# A minibinder against a Bradyrhizobium HTH cro/C1-type protein

The binder covered a surface made mostly of loops, with a short stretch of strand, on an HTH cro/C1-type domain-containing protein from Bradyrhizobium. All structures and binding outcomes here were predicted by computation, and none was measured.

Target sequence: MSELRAATRQPTARTGIIEFDGARGIVSIPCTISDVSGTGARLKLDWSLSFPKEAALIFADGLRKPCRVAWQKRRLLGVAFADGVASLDEQALMMTEAEQALHRQHIGAQVRGAREARGYTELQIANFIGVSPDYVSRAENGEVSIPLHQLTHIADLLLVDLDSLVAGPPSIGLPTASEVELAAE

Starting binder, 65 residues: MSEEEEEEIDKLIFEFISELEKRGASDFFINLAQELIIEALQGKESPETIRAIMNKILRYFERQQ

Co-folded model of the target and the binder:
């Protein structure tokens, strides 16, 4: 059980920098990254500043993600990555293990839902993409990461947009109920 | 800085930006103004000093109209 405790131990400082073109050059503002997915992030700022539509999010390890500001409510900011879905390597740099697990579970649930809507079995998906049915079952349960090229093939088979499989929960661009309650305090 | 002081300063910032918008300040001027306030915040200036800087910026804006 010690490895489970170590896996759930998160960094105590999850900071980033949001950058944008200001009046006198690039403005860089420290922020707290409260939630990250392959498509975007939710940030907490120290101050309710005026942000332009286009910005970049800098992670602690130096990864720079161009983004668009999707919404702002006082010190809370939702951003969408402008360069598309983050690669698995980028996700590993941006996200904690717990966040990666939740993201895998979300993608898996979307795949399962789309598969069931079409009436396909796990075996049929497995045959289409050249994997075992056990791999498909584990992927749908969020136990393994699905490479982007496999997700693309699955989306084509299931006649859904790739974005519908990889997008975070509907609230990724909006504060969660918990975040709204904390901000109101 | 206490949580209460942070909220007081944040309210000042929000009201200041809103006032510049109400007076028709350009995005460029608003960006410049808030950059000066950010510098004062990084210098850990008091709420009184930040308010005085905001008032100076508002007076400058009026003189340039």
């Amino acid at each position: 059980m010690s490895e489970l405790r170590a896996a759930t131990r998160q960094p105590t400082a999850r900071t980033g920098i949001i950058e944008f073109d200001g009046a006198r050059g690039i403005v860089s503002i420290p922020c707290t990254i409260s939630d990250v997915s392959g498509t975007g992030a939710r940030l907490k700022l120290d101050w309710s500043l005026s942000f332009p539509k286009e910005a970049a999010l800098i992670f602690a390890d130096g990864l720079r993600k161009p983004c668009r500001v999707a919404w702002q409510k006082r010190r809370l900011l939702g951003v969408a990555f402008a360069d598309g879905v983050a690669s698995l390597d980028e996700q590993a740099l941006m996200m904690t293990e717990a966040e990666q697990a939740l993201h895998r579970q979300h993608i898996g649930a979307q795949v399962r839902g789309a598969r069931e809507a079409r009436g396909y079995t796990e075996l049929q998906i497995a045959n289409f993409i050249g994997v075992s049915p056990d791999y498909v079952s584990r992927a749908e349960n969020g136990e393994v990461s699905i490479p982007l090229h496999q997700l693309t093939h699955i989306a084509d088979l299931l006649l859904v947009d790739l974005d519908s499989l990889v997008a975070g929960p509907p609230s990724i661009g909006l504060p969660t109920a918990s975040e709204v309650e904390l901000a109101a305090e | 800085m206490s949580e209460e002081e942070e909220e007081e300063i944040d309210k000042l910032i929000f009201e200041f930006i809103s006032e510049l918008e109400k007076r028709g300040a350009s995005d460029f001027f608003i960006n410049l103004a808030q950059e000066l306030i950010i510098e004062a915040l990084q210098g850990k200036e008091s709420p009184e000093t930040i308010r005085a800087i905001m008032n100076k910026i508002l007076r400058y804006f009026e003189r340039q109209q």

The binder's first helix lay along the target loop around Trp47 and beside Arg74 and Arg75. Its second helix reached from Trp47, Leu49 and Ser50 to the Gly22–Arg24 loop and the strand carrying Val27 and Ile29. Each candidate made one change to the current lead, the best design up to that point.

## Tryptophan in place of Glu35

With tryptophan in place of Glu35, binding would probably have been severely compromised. In the second helix, the glutamate had touched target Gly22, Ala23 and Val27, hydrogen-bonded to the backbone of Ala23 and Arg24, and formed a salt bridge with Arg24. The candidate could not be placed reliably, perhaps because an indole cannot accept those hydrogen bonds as a carboxylate does.

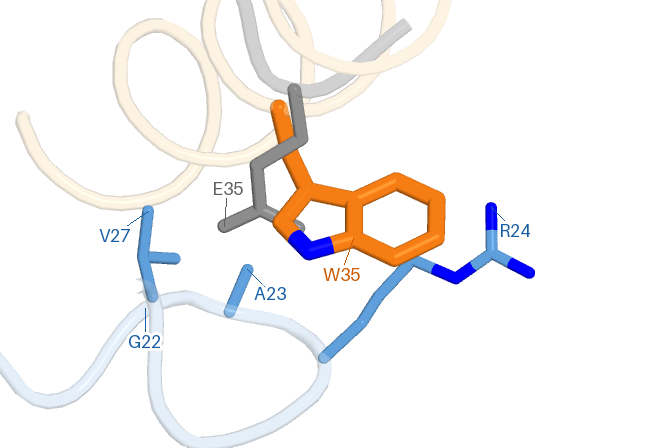
Tryptophan in place of Glu35 near target Gly22, Ala23, Arg24 and Val27, with the old side chain gray, the new one orange and target residues blue. Throughout, dashed lines are the polar contacts of just the one model drawn; the text counts only contacts that most of the models share.

## Arginine in place of Glu6

Introducing arginine in place of Glu6 raised the predicted affinity. This first-helix position kept its contact with target Trp47 and gained a salt bridge to Asp46, while binder Met1 also reached Trp47. Pairing with Asp46 plausibly outweighed the like charge of nearby target Arg75, which lost its salt bridges to binder Glu7 and Asp10. This candidate became the current lead.

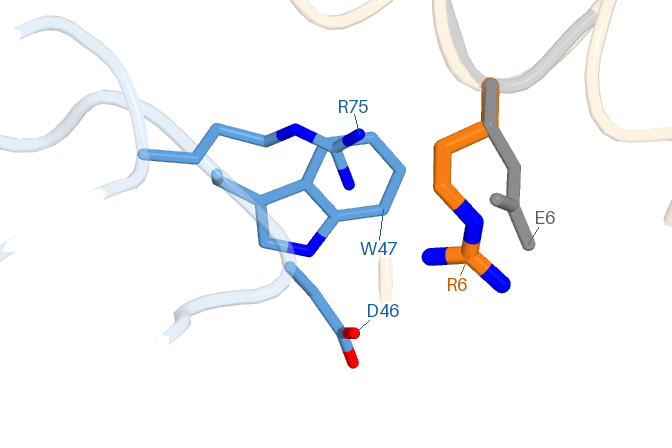
Arginine in place of Glu6, with target Asp46, Trp47 and Arg75.

## Glutamate in place of Asp10

Modeling suggested that glutamate in place of Asp10 cost much of the affinity. The aspartate had hydrogen-bonded to both the backbone and side chain of target Ser48 and paired with Arg74. Glutamate kept the backbone bond, lost the side-chain bond and paired with Arg75 instead. Binder Ile13 and Phe14 also lost contacts, suggesting that the extra length disturbed the seating of the first helix.

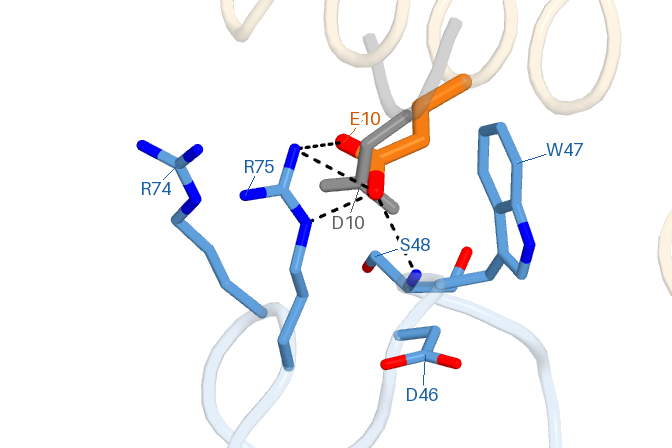
Glutamate in place of Asp10, with target Asp46, Trp47, Ser48, Arg74 and Arg75.

## Aspartate in place of Glu3

With aspartate in place of Glu3, the modeled hold on the target was essentially unchanged. The glutamate had only grazed target Arg75, and the aspartate made no lasting contact, so there was apparently little to lose. Glu3 was kept.

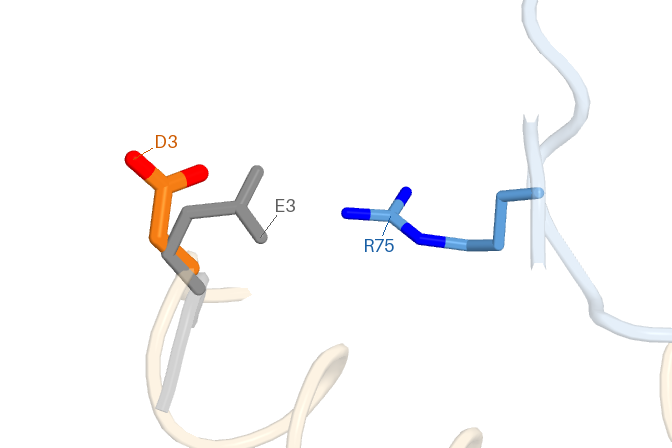
Aspartate in place of Glu3, with target Arg75.

## Methionine in place of Leu41

The predicted outcome for methionine in place of Leu41 was a large loss against the current lead. Both side chains rested against target Trp47, but binder Asn31 lost contact with target Ala23, and Gln34 with target Leu49. Branched leucine may have steadied the second helix better than flexible methionine.

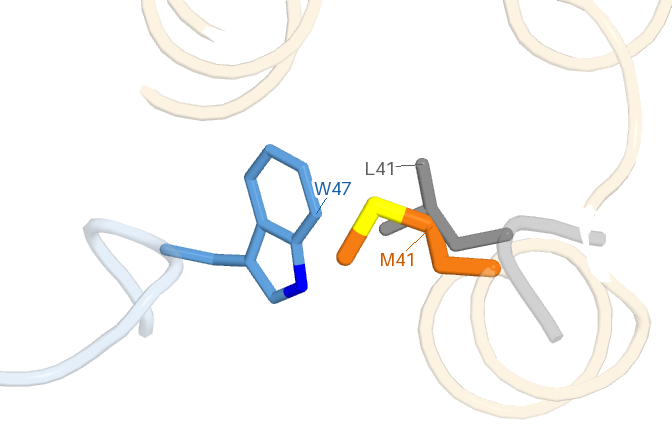
Methionine in place of Leu41, with target Trp47.

## Asparagine in place of Gln34

Benchmarked against the current lead, asparagine in place of Gln34 ranked far lower for predicted binding. The glutamine had lain against target Leu49 and Ser50 and hydrogen-bonded to the Ser50 backbone. No dependable arrangement emerged for the candidate; its amide may have been poorly positioned for that bond.

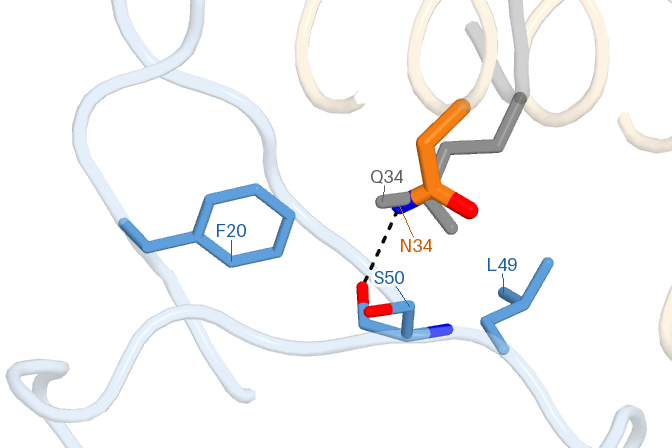
Asparagine in place of Gln34, with target Phe20, Leu49 and Ser50.

## Asparagine in place of Phe28

With asparagine in place of binder Phe28, binding would probably have suffered badly. The ring had covered target Ala23, which the asparagine only brushed, and binder Asn31 and Gln34 lost contacts too. A small polar group was likely a poor partner for the alanine's methyl.

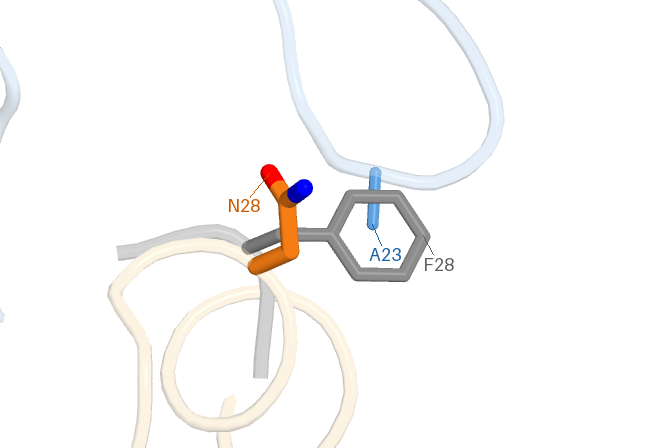
Asparagine in place of Phe28, with target Ala23.

## Proline in place of Leu32

Introducing proline in place of Leu32 sharply lowered the predicted affinity. Leucine had touched target Ala23 and Arg24, whereas proline reached only Ala23. Binder Phe14, Ile17 and Phe28 also lost contacts, and new hydrogen bonds elsewhere did not compensate. Proline lacks a backbone NH and may have distorted the second helix.

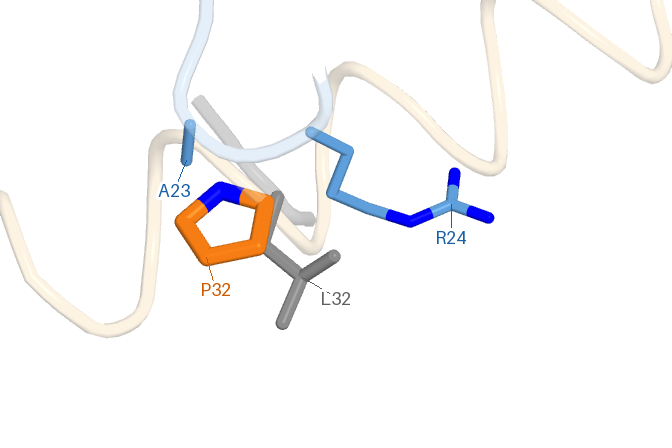
Proline in place of Leu32, with target Ala23 and Arg24.

## Alanine in place of Phe28

Modeling suggested that the binder lost affinity with alanine in place of Phe28. Steady contact with target Ala23 disappeared, and binder Phe14, Asn31 and Gln34 lost contacts as well. The penalty was milder than with asparagine, but both results pointed to a need for nonpolar bulk here.

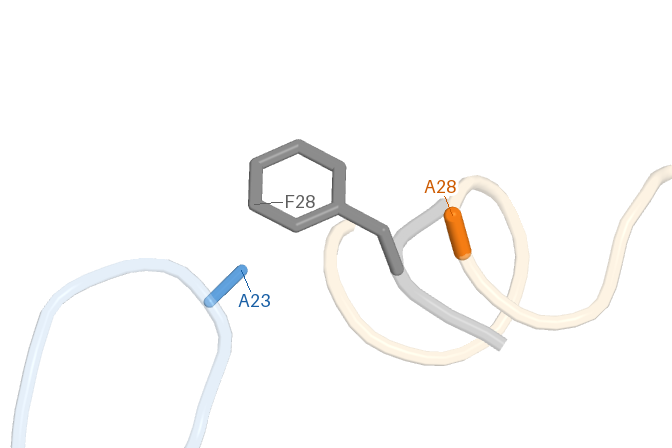
Alanine in place of Phe28, with target Ala23.

## Serine in place of Gln34

With serine in place of Gln34, the modeled hold tightened. Serine kept the contacts with target Leu49 and Ser50, including the backbone hydrogen bond, and added Phe51. Binder Asn31 left target Ala23 and hydrogen-bonded to Ser50 and the Phe51 backbone. The compact hydroxyl may have let the helix settle against this loop while preserving a bond that asparagine perhaps could not. This candidate, carrying Arg6 and Ser34, became the current lead.

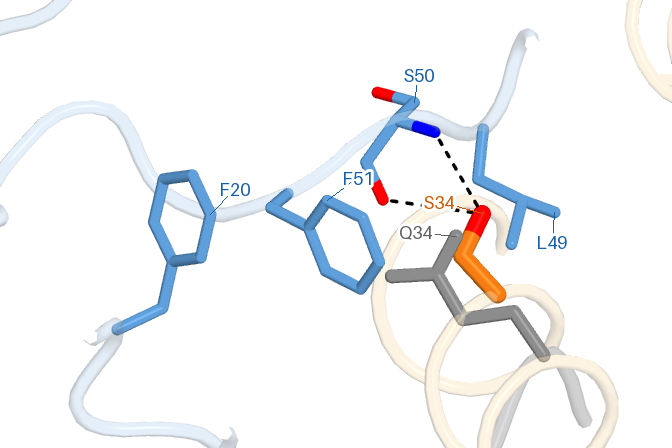
Serine in place of Gln34, with target Phe20, Leu49, Ser50 and Phe51.

## Valine in place of Asn31

The computed outcome for valine in place of Asn31 was a heavy loss. Valine still touched target Phe51 and Pro52, but could not make the amide's hydrogen bonds to Ser50 and the Phe51 backbone. Binder Ser34 also lost packing against the same loop, suggesting that the two positions worked together.

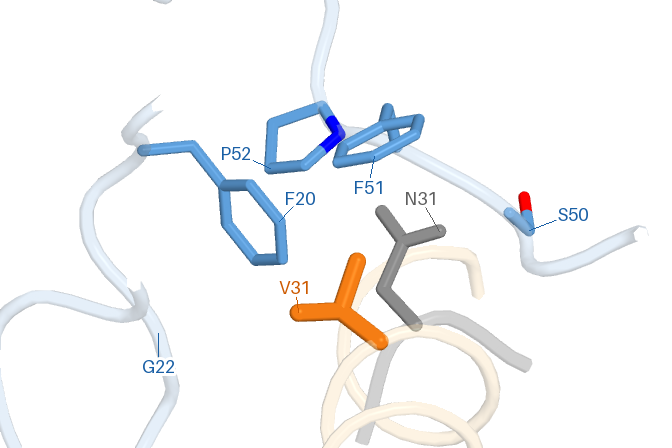
Valine in place of Asn31, with target Phe20, Gly22, Ser50, Phe51 and Pro52.

## Phenylalanine in place of Ile38

Against the current lead, phenylalanine in place of Ile38 ranked about equally for predicted binding. The ring kept target Ile29 and Leu49 and traded Phe51 for Val27, while binder Gln42 lost its hydrogen bond to the backbone of target Ser28. This hydrophobic patch seemed to accept either shape, and Ile38 stayed.

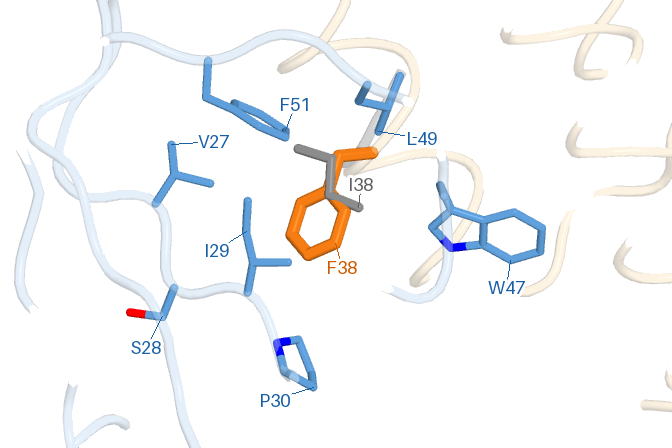
Phenylalanine in place of Ile38, with target Val27, Ile29, Leu49 and Phe51 among the residues drawn.

## Proline in place of Arg6

Putting proline in place of Arg6 would probably have greatly weakened binding. In the current lead, the arginine lay against target Trp47 and hydrogen-bonded to the Asp46 backbone. The candidate's position on the target was uncertain. Proline could not supply that bond and may also have disrupted the first helix.

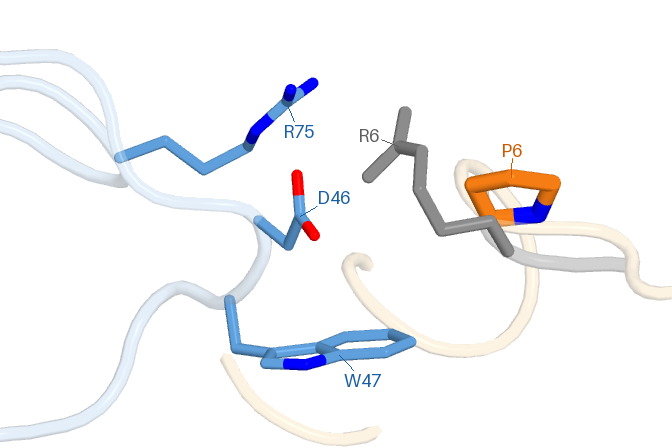
Proline in place of Arg6, laid onto the earlier design's pose, with target Asp46, Trp47 and Arg75.

## Leucine in place of Asn31

Introducing leucine in place of Asn31 lowered the predicted affinity steeply. Leucine touched target Gly22 and Pro52 but gave up the hydrogen bonds to Ser50 and Phe51, and binder Ser34 again lost packing. As with valine, nonpolar contact apparently could not replace the amide's bonds.

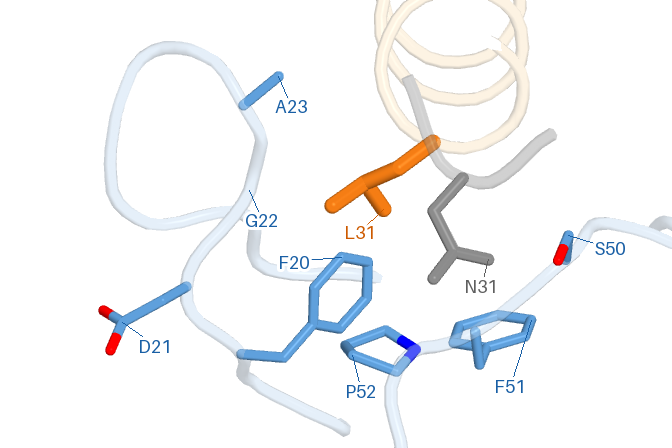
Leucine in place of Asn31, with target Gly22, Ser50, Phe51 and Pro52 among the residues drawn.

## Valine in place of Ile37

Modeling suggested that the binder retained its affinity with valine in place of Ile37. Both branched side chains met target Leu49, and binder Ile17 now touched it too. The extra carbon seemed dispensable, but the current lead kept Ile37.

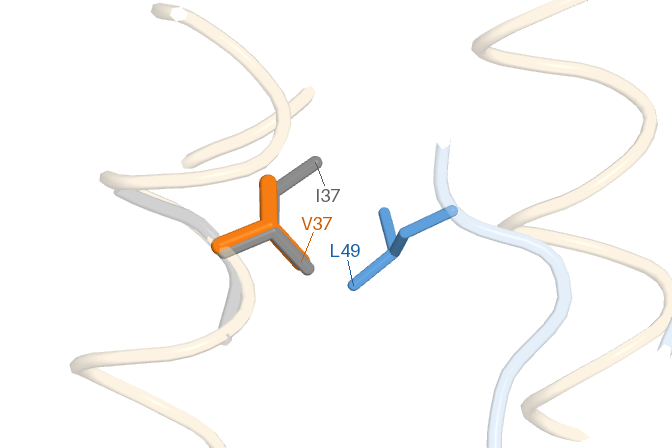
Valine in place of Ile37 beside target Leu49, with the old binder laid onto the new pose.

## Methionine in place of Leu41, alongside Ser34

With methionine in place of Leu41, now in the Ser34 background, the modeled hold loosened, though less than before. Methionine again kept the contact with target Trp47, and binder Asp10 gained packing against target Ser48. The contacts did not explain the loss.

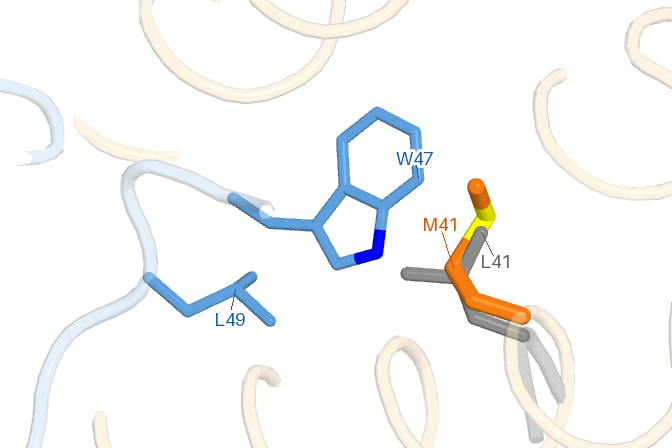
Methionine in place of Leu41, with target Trp47 and Leu49.

## Aspartate in place of Glu35

The predicted outcome for aspartate in place of Glu35 was a large loss. Aspartate kept target Gly22 and the Ala23 backbone bond, but lost the Arg24 backbone bond and the packing against Ala23 and Val27. Since the charge was the same, shorter reach was the likely cause.

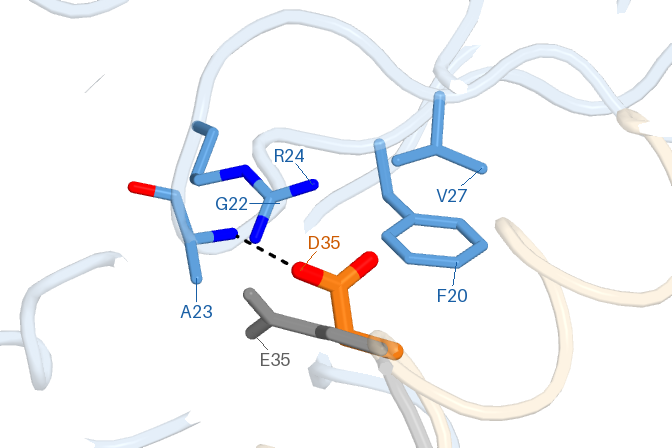
Aspartate in place of Glu35 near target Gly22, Ala23, Arg24 and Val27, with the old binder laid onto the new pose.

## Tryptophan in place of Glu35, alongside Arg6 and Ser34

Benchmarked against the current lead, tryptophan in place of Glu35 ranked far lower for predicted binding. This time the ring could be placed, against target Asp21, Gly22, Arg24, Val27 and Phe51. The glutamate's backbone hydrogen bonds were gone, as was the bond from binder Asn31 to target Phe51. Broader contact apparently did not make up for them.

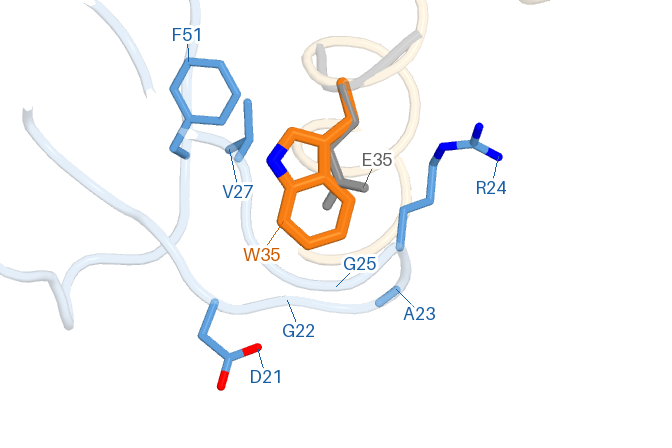
Tryptophan in place of Glu35 near target Asp21, Gly22, Arg24, Val27 and Phe51, with the old binder laid onto the new pose.

## The final design

The best design overall carried arginine in place of Glu6 and serine in place of Gln34. It ranked far above the starting binder for predicted binding, and its interface was modeled with confidence.

Final binder: MSEEEREEIDKLIFEFISELEKRGASDFFINLASELIIEALQGKESPETIRAIMNKILRYFERQQ

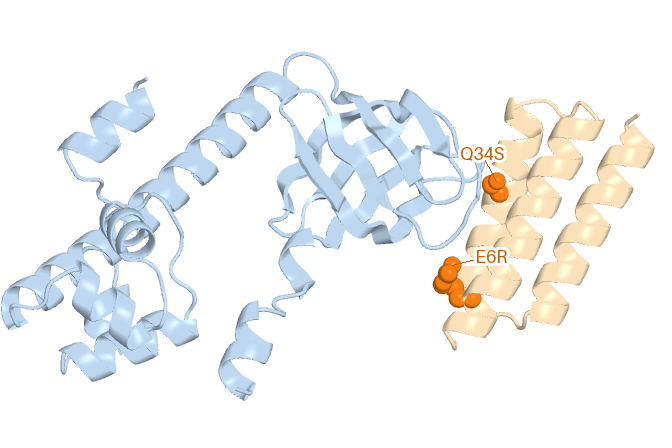
The whole final complex, with the target pale blue, the binder pale orange and the side chains that differ from the start as orange spheres.

## What this target wanted from a binder

The predictions favored polar side chains sized to hydrogen-bond with the target's loop backbones. On the binder, these were Asp10 at target Ser48, Asn31 and Ser34 at Ser50 and Phe51, and Glu35 at Ala23 and Arg24. Arginine was preferred at binder position 6, beside target Asp46 and Trp47.

Around these bonds, the models favored nonpolar cover, with binder Phe28 over target Ala23 and Leu41 against Trp47. Binder positions 37 and 38, facing target Leu49, each tolerated the other hydrophobic residue tried, and peripheral position 3 accepted either acid.

The predictions argued against altering side-chain length at binder Asp10 or Glu35, even with the charge preserved, and against hydrophobic replacements for Asn31 or Glu35. They also disfavored asparagine at 34, small residues at 28, methionine at 41, and proline within the helices at 6 or 32.